# Designing a minibinder against a Nonomuraea dioxygenase family protein

The starting design is a helical minibinder of 92 residues that lies against a 2,4'-dihydroxyacetophenone dioxygenase family protein from Nonomuraea.

Target sequence: MHSSAQEELYLTASKVPWVPQGDGIYFKPLRINRRAGSWINLLKVQRAGRVNRHRHLGPVEAYVLEGSWRYLERDWVAKAGDFVFEADNDIHTLEVVGDAEMITLFSIHGPFEYLDDRDNIIGTETADSKLDRYVRHCEQFGIELAPIIF

Starting binder sequence: SEERKAIEKIAEAIKKEVSKGLGREPNEEEMKKIASVAMTVFYFLLYYGPKYTQEKVKNFLKKHLGLSDELAEKAAKEIMKEFKKYEERMAQ

Co-folded model of the target and the binder:
Amino acid sequence: MHSSAQEELYLTASKVPWVPQGDGIYFKPLRINRRAGSWINLLKVQRAGRVNRHRHLGPVEAYVLEGSWRYLERDWVAKAGDFVFEADNDIHTLEVVGDAEMITLFSIHGPFEYLDDRDNIIGTETADSKLDRYVRHCEQFGIELAPIIF
Amino acid sequence: SEERKAIEKIAEAIKKEVSKGLGREPNEEEMKKIASVAMTVFYFLLYYGPKYTQEKVKNFLKKHLGLSDELAEKAAKEIMKEFKKYEERMAQ
């Protein structure tokens, strides 16, 4: 099996912009793997912010860097230093808790789908849609792209 | 890949005009910058589509490489040609 164009990445993350996602949510992409349909980003969510109910089609790993958050569907709170793993097809709603915004590294292995009350898909995010947002933001502000596109 | 080949062609177009501006061949660090700018412009063209015009390419080259208006314009024209070739190959 031949490897893609780039097998190694060293990145100074401070040089990658925070890209707005809407509703006080920002992501900083660290690696976007189009072939695998996966991506790794820092996610920043404003104080009292929420990532609306959605289903991940693949597993998710998370490591909390700052702040605290919970899934409304679970009875634990993730805080700085905590690790979270979620199997595929998990449905959750993320809510920031406490007095500060949260920042968490997420590794996402497949699309996720925003759901309405009846579990109809009302929006989808993929490695390609995240790449599109990143490129559009950088084009708007004249920012060079980091070598994170696989 | 076809993307990598297109980016390399774009980088060569940029290198040509940078060399003229410098009066010499670019050094290793300058070549890394040229490669980075070529990759950036390729993806701007790919994802922003018709809205990312030749004029925007020219201005990006001036901002990040310090090319004169004349040299940046010439590079931008060649970049647009190379990207069109890429599009045509991918449409087959």
């Amino acid at each position: 099996m031949h490897s893609s164009a780039q097998e190694e990445l060293y990145l100074t993350a401070s040089k990658v912009p925070w890209v707005p996602q809407g509703d006080g949510i920002y992501f900083k992409p660290l690696r976007i793997n189009r072939r695998a349909g996966s991506w790794i980003n820092l996610l920043k969510v404003q104080r009292a912010g929420r990532v609306n109910r959605h289903r991940h089609l693949g597993p998710v790993e998370a490591y909390v860097l700052e702040g605290s958050w919970r899934y409304l569907e679970r009875d634990w709170v993730a805080k700085a230093g905590d690790f979270v793993f979620e199997a595929d097809n998990d449905i959750h709603t993320l809510e920031v808790v406490g007095d500060a915004e949260m920042i968490t590294l997420f590794s996402i292995h497949g699309p996720f789908e925003y759901l309405d009350d009846r579990d109809n898909i009302i929006g989808t995010e993929t490695a390609d849609s995240k790449l599109d947002r990143y490129v559009r933001h950088c084009e708007q502000f004249g920012i060079e792209l980091a070598p994170i596109i696989f | 890949s076809e993307e990598r080949k297109a980016i390399e062609k774009i980088a060569e177009a940029i290198k040509k005009e940078v060399s003229k501006g410098l009066g010499r061949e670019p050094n290793e660090e300058e070549m890394k910058k040229i490669a980075s700018v070529a990759m950036t412009v390729f993806y701007f063209l790919l994802y922003y589509g018709p809205k990312y015009t030749q004029e925007k390419v020219k201005n990006f080259l001036k901002k990040h490489l310090g090319l004169s208006d004349e040299l940046a314009e010439k590079a931008a024209k060649e970049i647009m040609k190379e990207f069109k070739k890429y599009e045509e190959r991918m449409a087959q």

The binder's second helix runs along a target helix and the loop after it, setting M39, T40, Y43, F44, Y47 and Y48 against the target's stretch from L131 to I149. The binder's third helix meets target E139, G142 and E144, and its first helix reaches target R34.

All structures and binding effects here come from computation, and none has been measured. Each design adds mutations to the incumbent, the best design so far, and is compared with it.

## Y to I at position 47

Binder Y47, in the second helix, rests against target L131, D132 and V135. What happens when a compact, branched isoleucine replaces the ring?

The mutation is predicted to improve binding, and this design becomes the incumbent. I47 touches target V135 and R136, while binder Y48 gains a hydrogen bond to the backbone of R136. The smaller side chain may let the helices settle together more snugly.

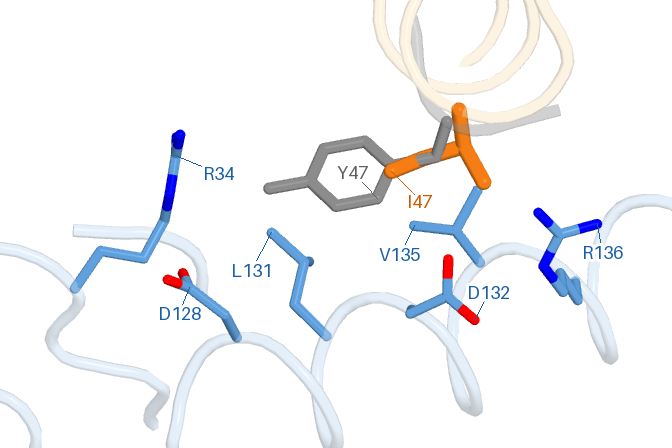
Y to I at position 47 near target L131, D132, V135 and R136, with the old side chain gray, the new one orange and target residues blue. Here and below, any dashes link polar atoms that lie close in one sampled model; the text counts only contacts that most of the models share.

## F to Y at position 44

Binder F44, in the second helix, nestles among target V135, C138, E139 and L145. What does adding a hydroxyl do?

Computed binding goes down sharply, so F44 stays. The tyrosine hydrogen-bonds to the backbone of target C138 and I143 but leaves L145, and binder T40 and F60 lose packing against the target loop. Accommodating the hydroxyl probably shifts a close-fitting hydrophobic patch.

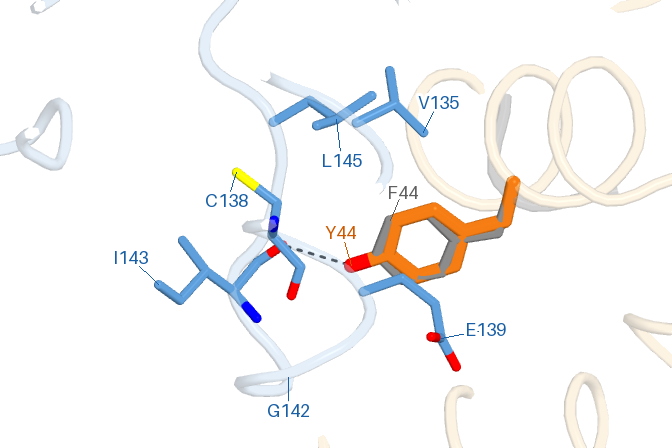
F to Y at position 44, with target V135, C138, E139, I143 and L145.

## F to H at position 60

Binder F60, in the third helix, covers target G142 and E144. How does a smaller, polar ring fare?

The modelled interaction gets much weaker, and the incumbent stands. H60 and binder T40 form hydrogen bonds to target E144, but binder K33 and S36 lose their hold on it. A polar group here seems to compete with the glutamate's existing partners.

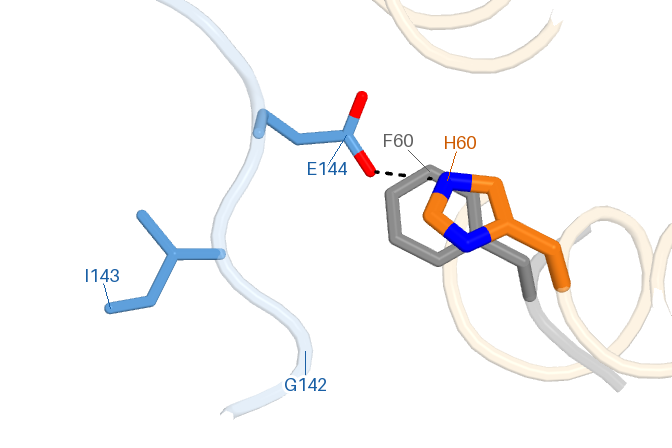
F to H at position 60, with target G142, I143 and E144.

## E to Q at position 3, F to Y at 44 and F to Y at 60

Binder E3 forms a salt bridge with target R34, F44 sits in the patch around target V135 and L145, and F60 covers target G142 and E144. What follows from removing the charge and giving both rings a hydroxyl?

This design is predicted to bind far more weakly and is set aside. It cannot be placed reliably on the target, so its contacts are unknown. Tyrosine at 44 is costly alone and may account for much of the loss.

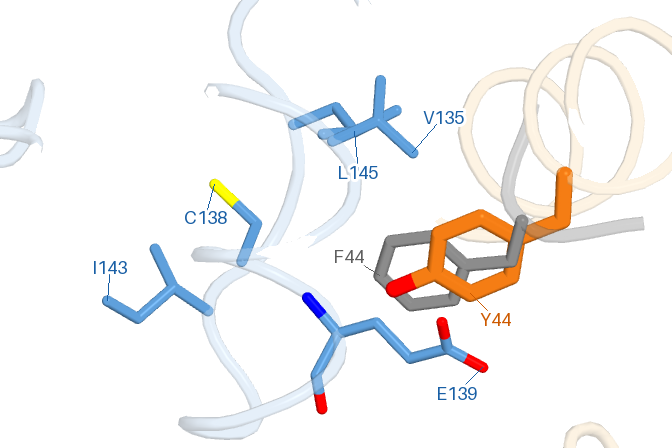
F to Y at position 44, with target V135, C138, E139 and L145.

## Y to W at position 52

Binder Y52, in the loop between the second and third helices, leans on target E139. How does the larger tryptophan compare?

It is expected to reduce affinity greatly, so Y52 remains. W52 still touches E139 and adds a hydrogen bond to it, but binder F60 comes away from target G142 and E144. The different ring may disturb how the third helix sits.

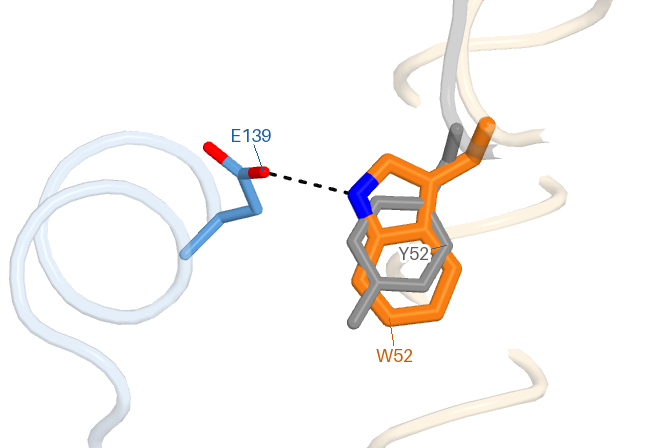
Y to W at position 52, beside target E139.

## R to E at position 4

Binder R4, in the first helix, only grazes target S3. Does reversing its charge matter?

The mutation is predicted to impair binding severely and is dropped. E4 makes fuller contact with target S3, which does not explain the loss.

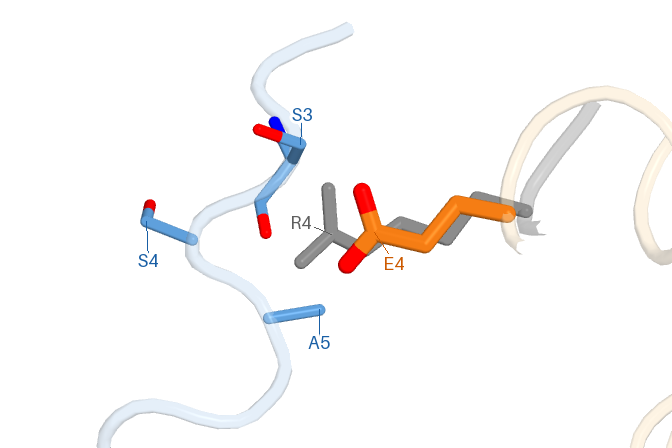
R to E at position 4, near target S3, S4 and A5.

## Y to F at position 52

The loop residue Y52 of the binder lies against target E139. What if it keeps its ring and loses its hydroxyl?

Computed binding falls steeply, and the incumbent keeps its tyrosine. F52 still touches E139, so the contacts offer no explanation. Since tryptophan also fares poorly, this position may need tyrosine's particular combination of shape and polarity.

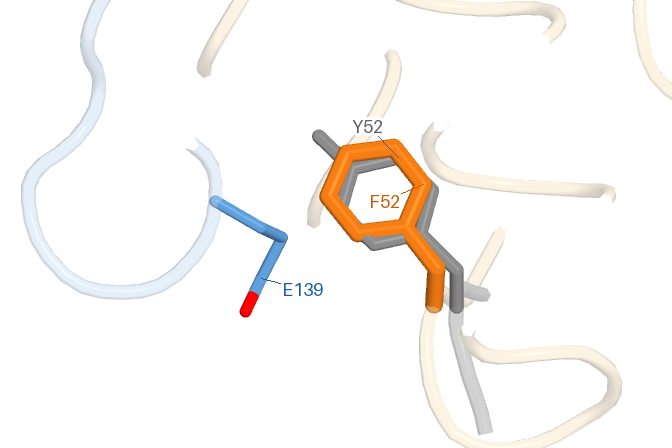
Y to F at position 52, beside target E139.

## F to H at position 44, Y to R at 52 and F to M at 60

Binder F44 contacts target V135, C138, E139 and L145, Y52 contacts target E139, and F60 contacts target G142 and E144. What comes of replacing these aromatic residues together?

The modelled interaction becomes far weaker, with no dependable binding arrangement, and the design is discarded. Arginine could in principle pair with E139, but lost ring packing probably outweighs any such gain. The individual effects cannot be separated.

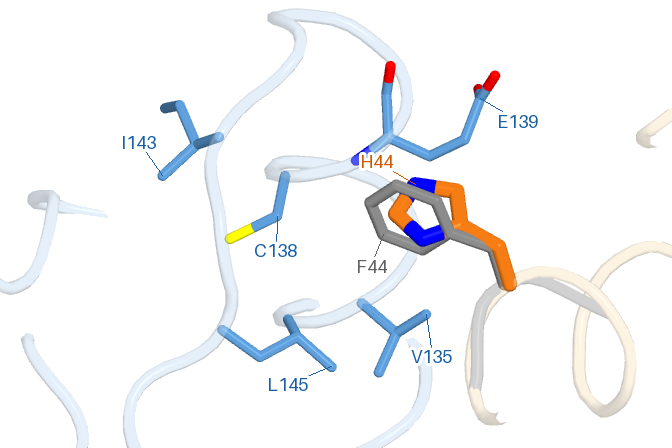
F to H at position 44, laid onto the earlier design's pose, with target V135, C138, E139 and L145.

## L to Y at position 46

Binder L46, in the second helix, has no lasting contact with the target. What does a longer side chain with a polar tip do here?

This design is predicted to bind more tightly and takes over as the incumbent. Y46 hydrogen-bonds to target R34. Tyrosine's reach and hydroxyl plausibly let it engage an arginine to which leucine can offer no such bond.

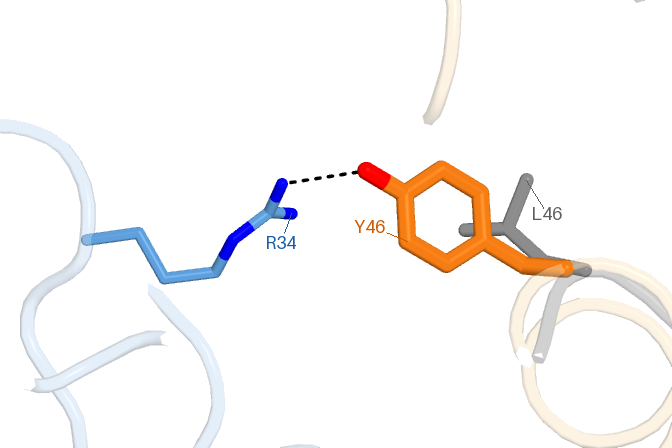
Y in place of L at position 46, beside target R34.

## R to K at position 89

Binder R89, in the fourth helix, sits away from the interface. Does exchanging one positive side chain for another register?

Computed binding is essentially unchanged, and R89 is retained. K89 also stays clear of the target, which likely explains the indifference.

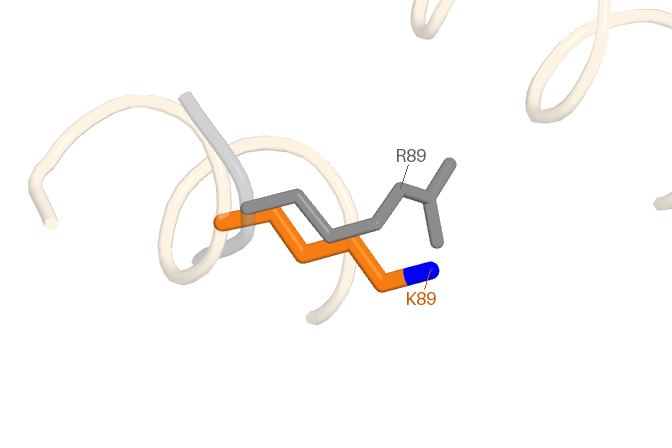
R to K at position 89, with no target residue near enough to draw.

## E to R at position 3, M to I at 39 and Y to V at 48

Binder E3 pairs with target R34, M39 lies against target L145 and P147, and Y48 touches target R136 and E139, hydrogen-bonding to the latter. How do a charge reversal and two shorter, branched side chains combine?

They are expected to reduce affinity drastically, and none is kept. No trustworthy placement emerges. R3 might repel target R34, and the shorter side chains might leave gaps, but no single mutation can be blamed.

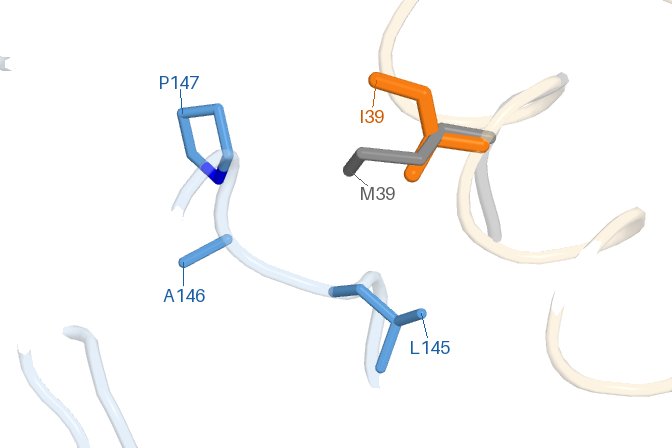
M to I at position 39, laid onto the earlier design's pose, with target L145, A146 and P147.

## G to S at position 21

Binder G21, in the first helix, makes no consistent contact with the target. What does a small polar side chain change?

The modelled interaction stays about the same, as does the incumbent. S21 does not engage the target either, so it presumably has little to contribute.

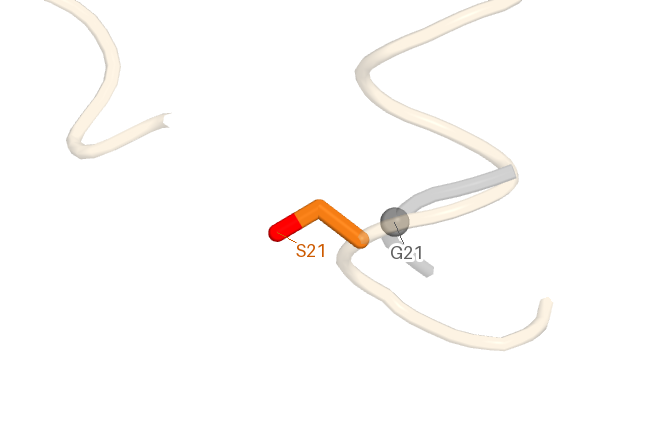
G to S at position 21, with no target residue close enough to show.

## K to R at position 33, F to Q at 44 and Y to L at 48

Binder K33 forms a salt bridge with target E144, F44 touches target V135, C138 and E139, and Y48 meets target R136 and E139. What happens when the charge is conserved and both rings are replaced?

The combination is predicted to impair binding heavily and is not carried forward. Its position on the target is too uncertain to read contacts from. Polar glutamine in the hydrophobic patch is a reasonable suspect, though it is not tested alone.

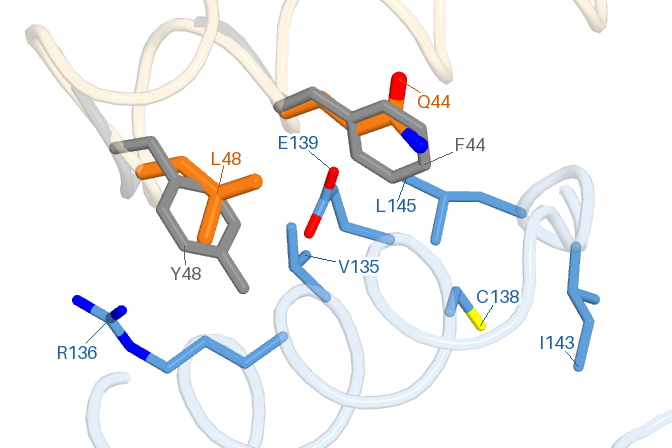
F to Q at position 44 and Y to L at 48, laid onto the earlier design's pose, with target V135, R136, C138 and E139.

## F to Y at position 60

The ring of binder F60 lies over target G142 and E144. What does a hydroxyl do here, with no other mutation?

Computed binding goes down, so phenylalanine stays. Y60 only brushes target I143 and E144, and binder H64 loses its hydrogen bonds to target G142 and E144. The polar tip may keep the third helix from lying close to the loop.

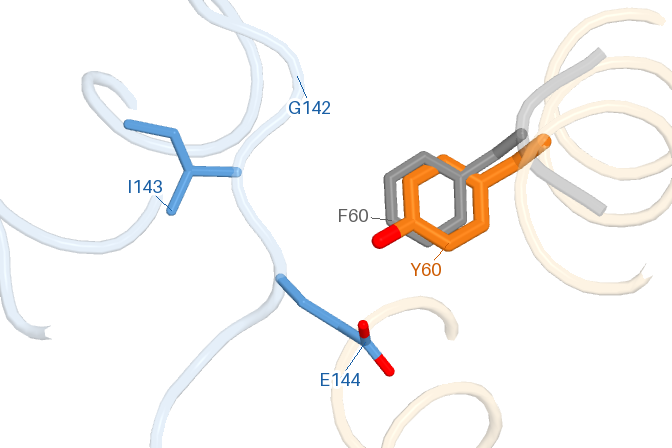
F to Y at position 60, with target G142, I143 and E144.

## F to R at position 60

Binder F60 makes nonpolar contact with target G142 and the acidic E144. How does a positive charge fare in its place?

The design is predicted to bind much more weakly, and the incumbent holds. R60 forms a salt bridge with target E144, but binder K33 loses its own, and S36 loses its hydrogen bond. As with histidine, the newcomer appears to displace existing partners while giving up packing.

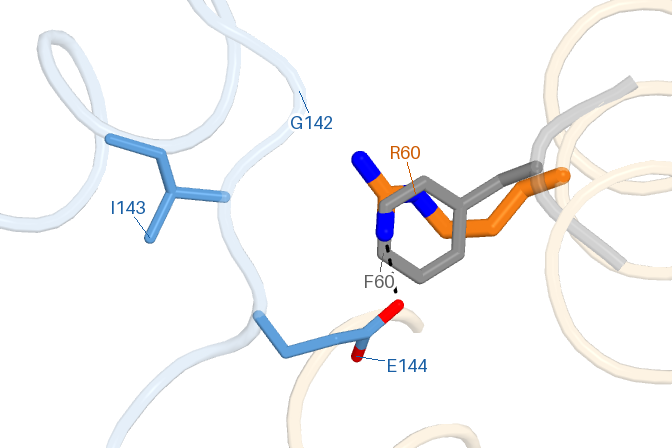
F to R at position 60, with target G142, I143 and E144.

## I to L at position 47

Binder I47 now touches target D132, V135 and R136. Does it matter where this side chain branches?

The modelled interaction weakens greatly, so I47 is kept. L47 retains contact with D132 and V135 but misses R136, as the original tyrosine does. Isoleucine's shape, branched close to the backbone, seems to matter more than hydrophobicity alone.

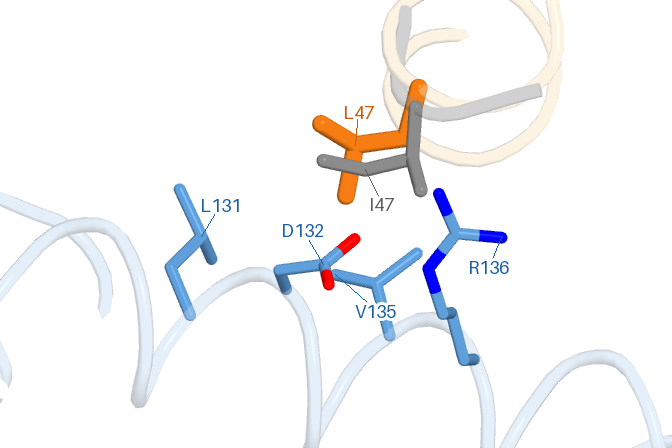
I to L at position 47, with target D132, V135 and R136.

## E to D at position 8, Y to M at 48 and V to A at 57

Binder E8 and V57, in the first and third helices, have no regular target contacts. Binder Y48 rests on target R136 and E139 and hydrogen-bonds to E139. What results from making all three smaller?

Together the mutations are expected to enhance affinity, and this design becomes the incumbent. M48 still lies against R136 and E139, without the hydrogen bond, while D8 and A57 stay off the target. Binder F44 regains target L145, Y43 hydrogen-bonds to target R34, and the backbone of I47 bonds to target R136. In exchange, binder Y46 lets go of R34 and H64 of target E144. Flexible methionine may let the second helix seat better, but the gain cannot be assigned to one mutation.

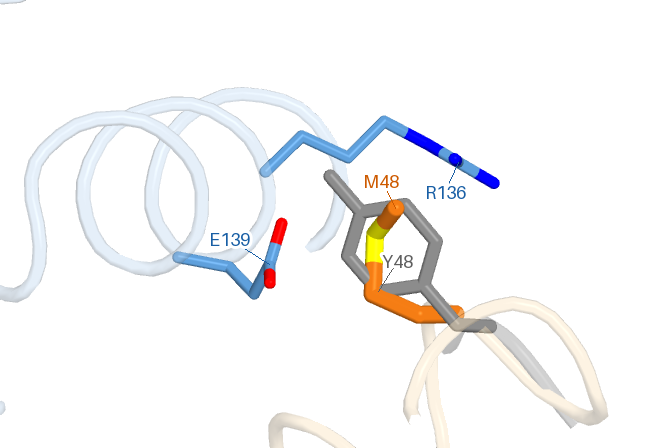
Y to M at position 48, with target R136 and E139.

## The final design and what the target favors

The best design overall carries D8, Y46, I47, M48 and A57. It is predicted to bind far more tightly than the start, with a confidently modelled interface.

Final binder sequence: SEERKAIDKIAEAIKKEVSKGLGREPNEEEMKKIASVAMTVFYFLYIMGPKYTQEKAKNFLKKHLGLSDELAEKAAKEIMKEFKKYEERMAQ

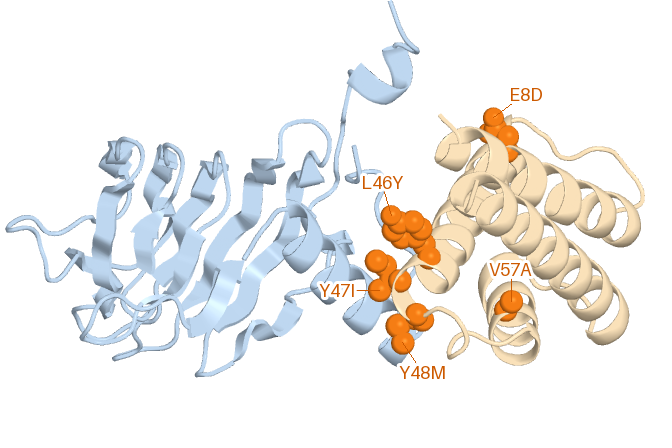
The whole final complex, with the target pale blue, the binder pale orange and side chains that differ from the start as orange spheres.

The predictions favor close, mostly nonpolar packing by the binder's second helix: phenylalanine at 44 against target V135, C138 and L145, and isoleucine at 47 against V135 and R136. Methionine at 48 and tyrosine at 46 are also favored, although the former arrives with other mutations and the latter's hydrogen bond does not persist. Binder M39, T40 and Y43 extend the contact over target L145 and its neighbours, but are not varied individually.

Around this core, the predictions favor tyrosine at 52 against target E139, phenylalanine at 60 against the target loop, and arginine over glutamate at 4. The final model also keeps binder E3 paired with target R34, K56 with E139, K33 and S36 with E144, and K63 and H64 with the backbone of G142.

The predictions argue against polar groups at 44 and 60, leucine at 47, and other aromatic rings at 52. Against this target, a new hydrogen bond or salt bridge is a poor trade when it costs existing packing or displaces the partners of E144.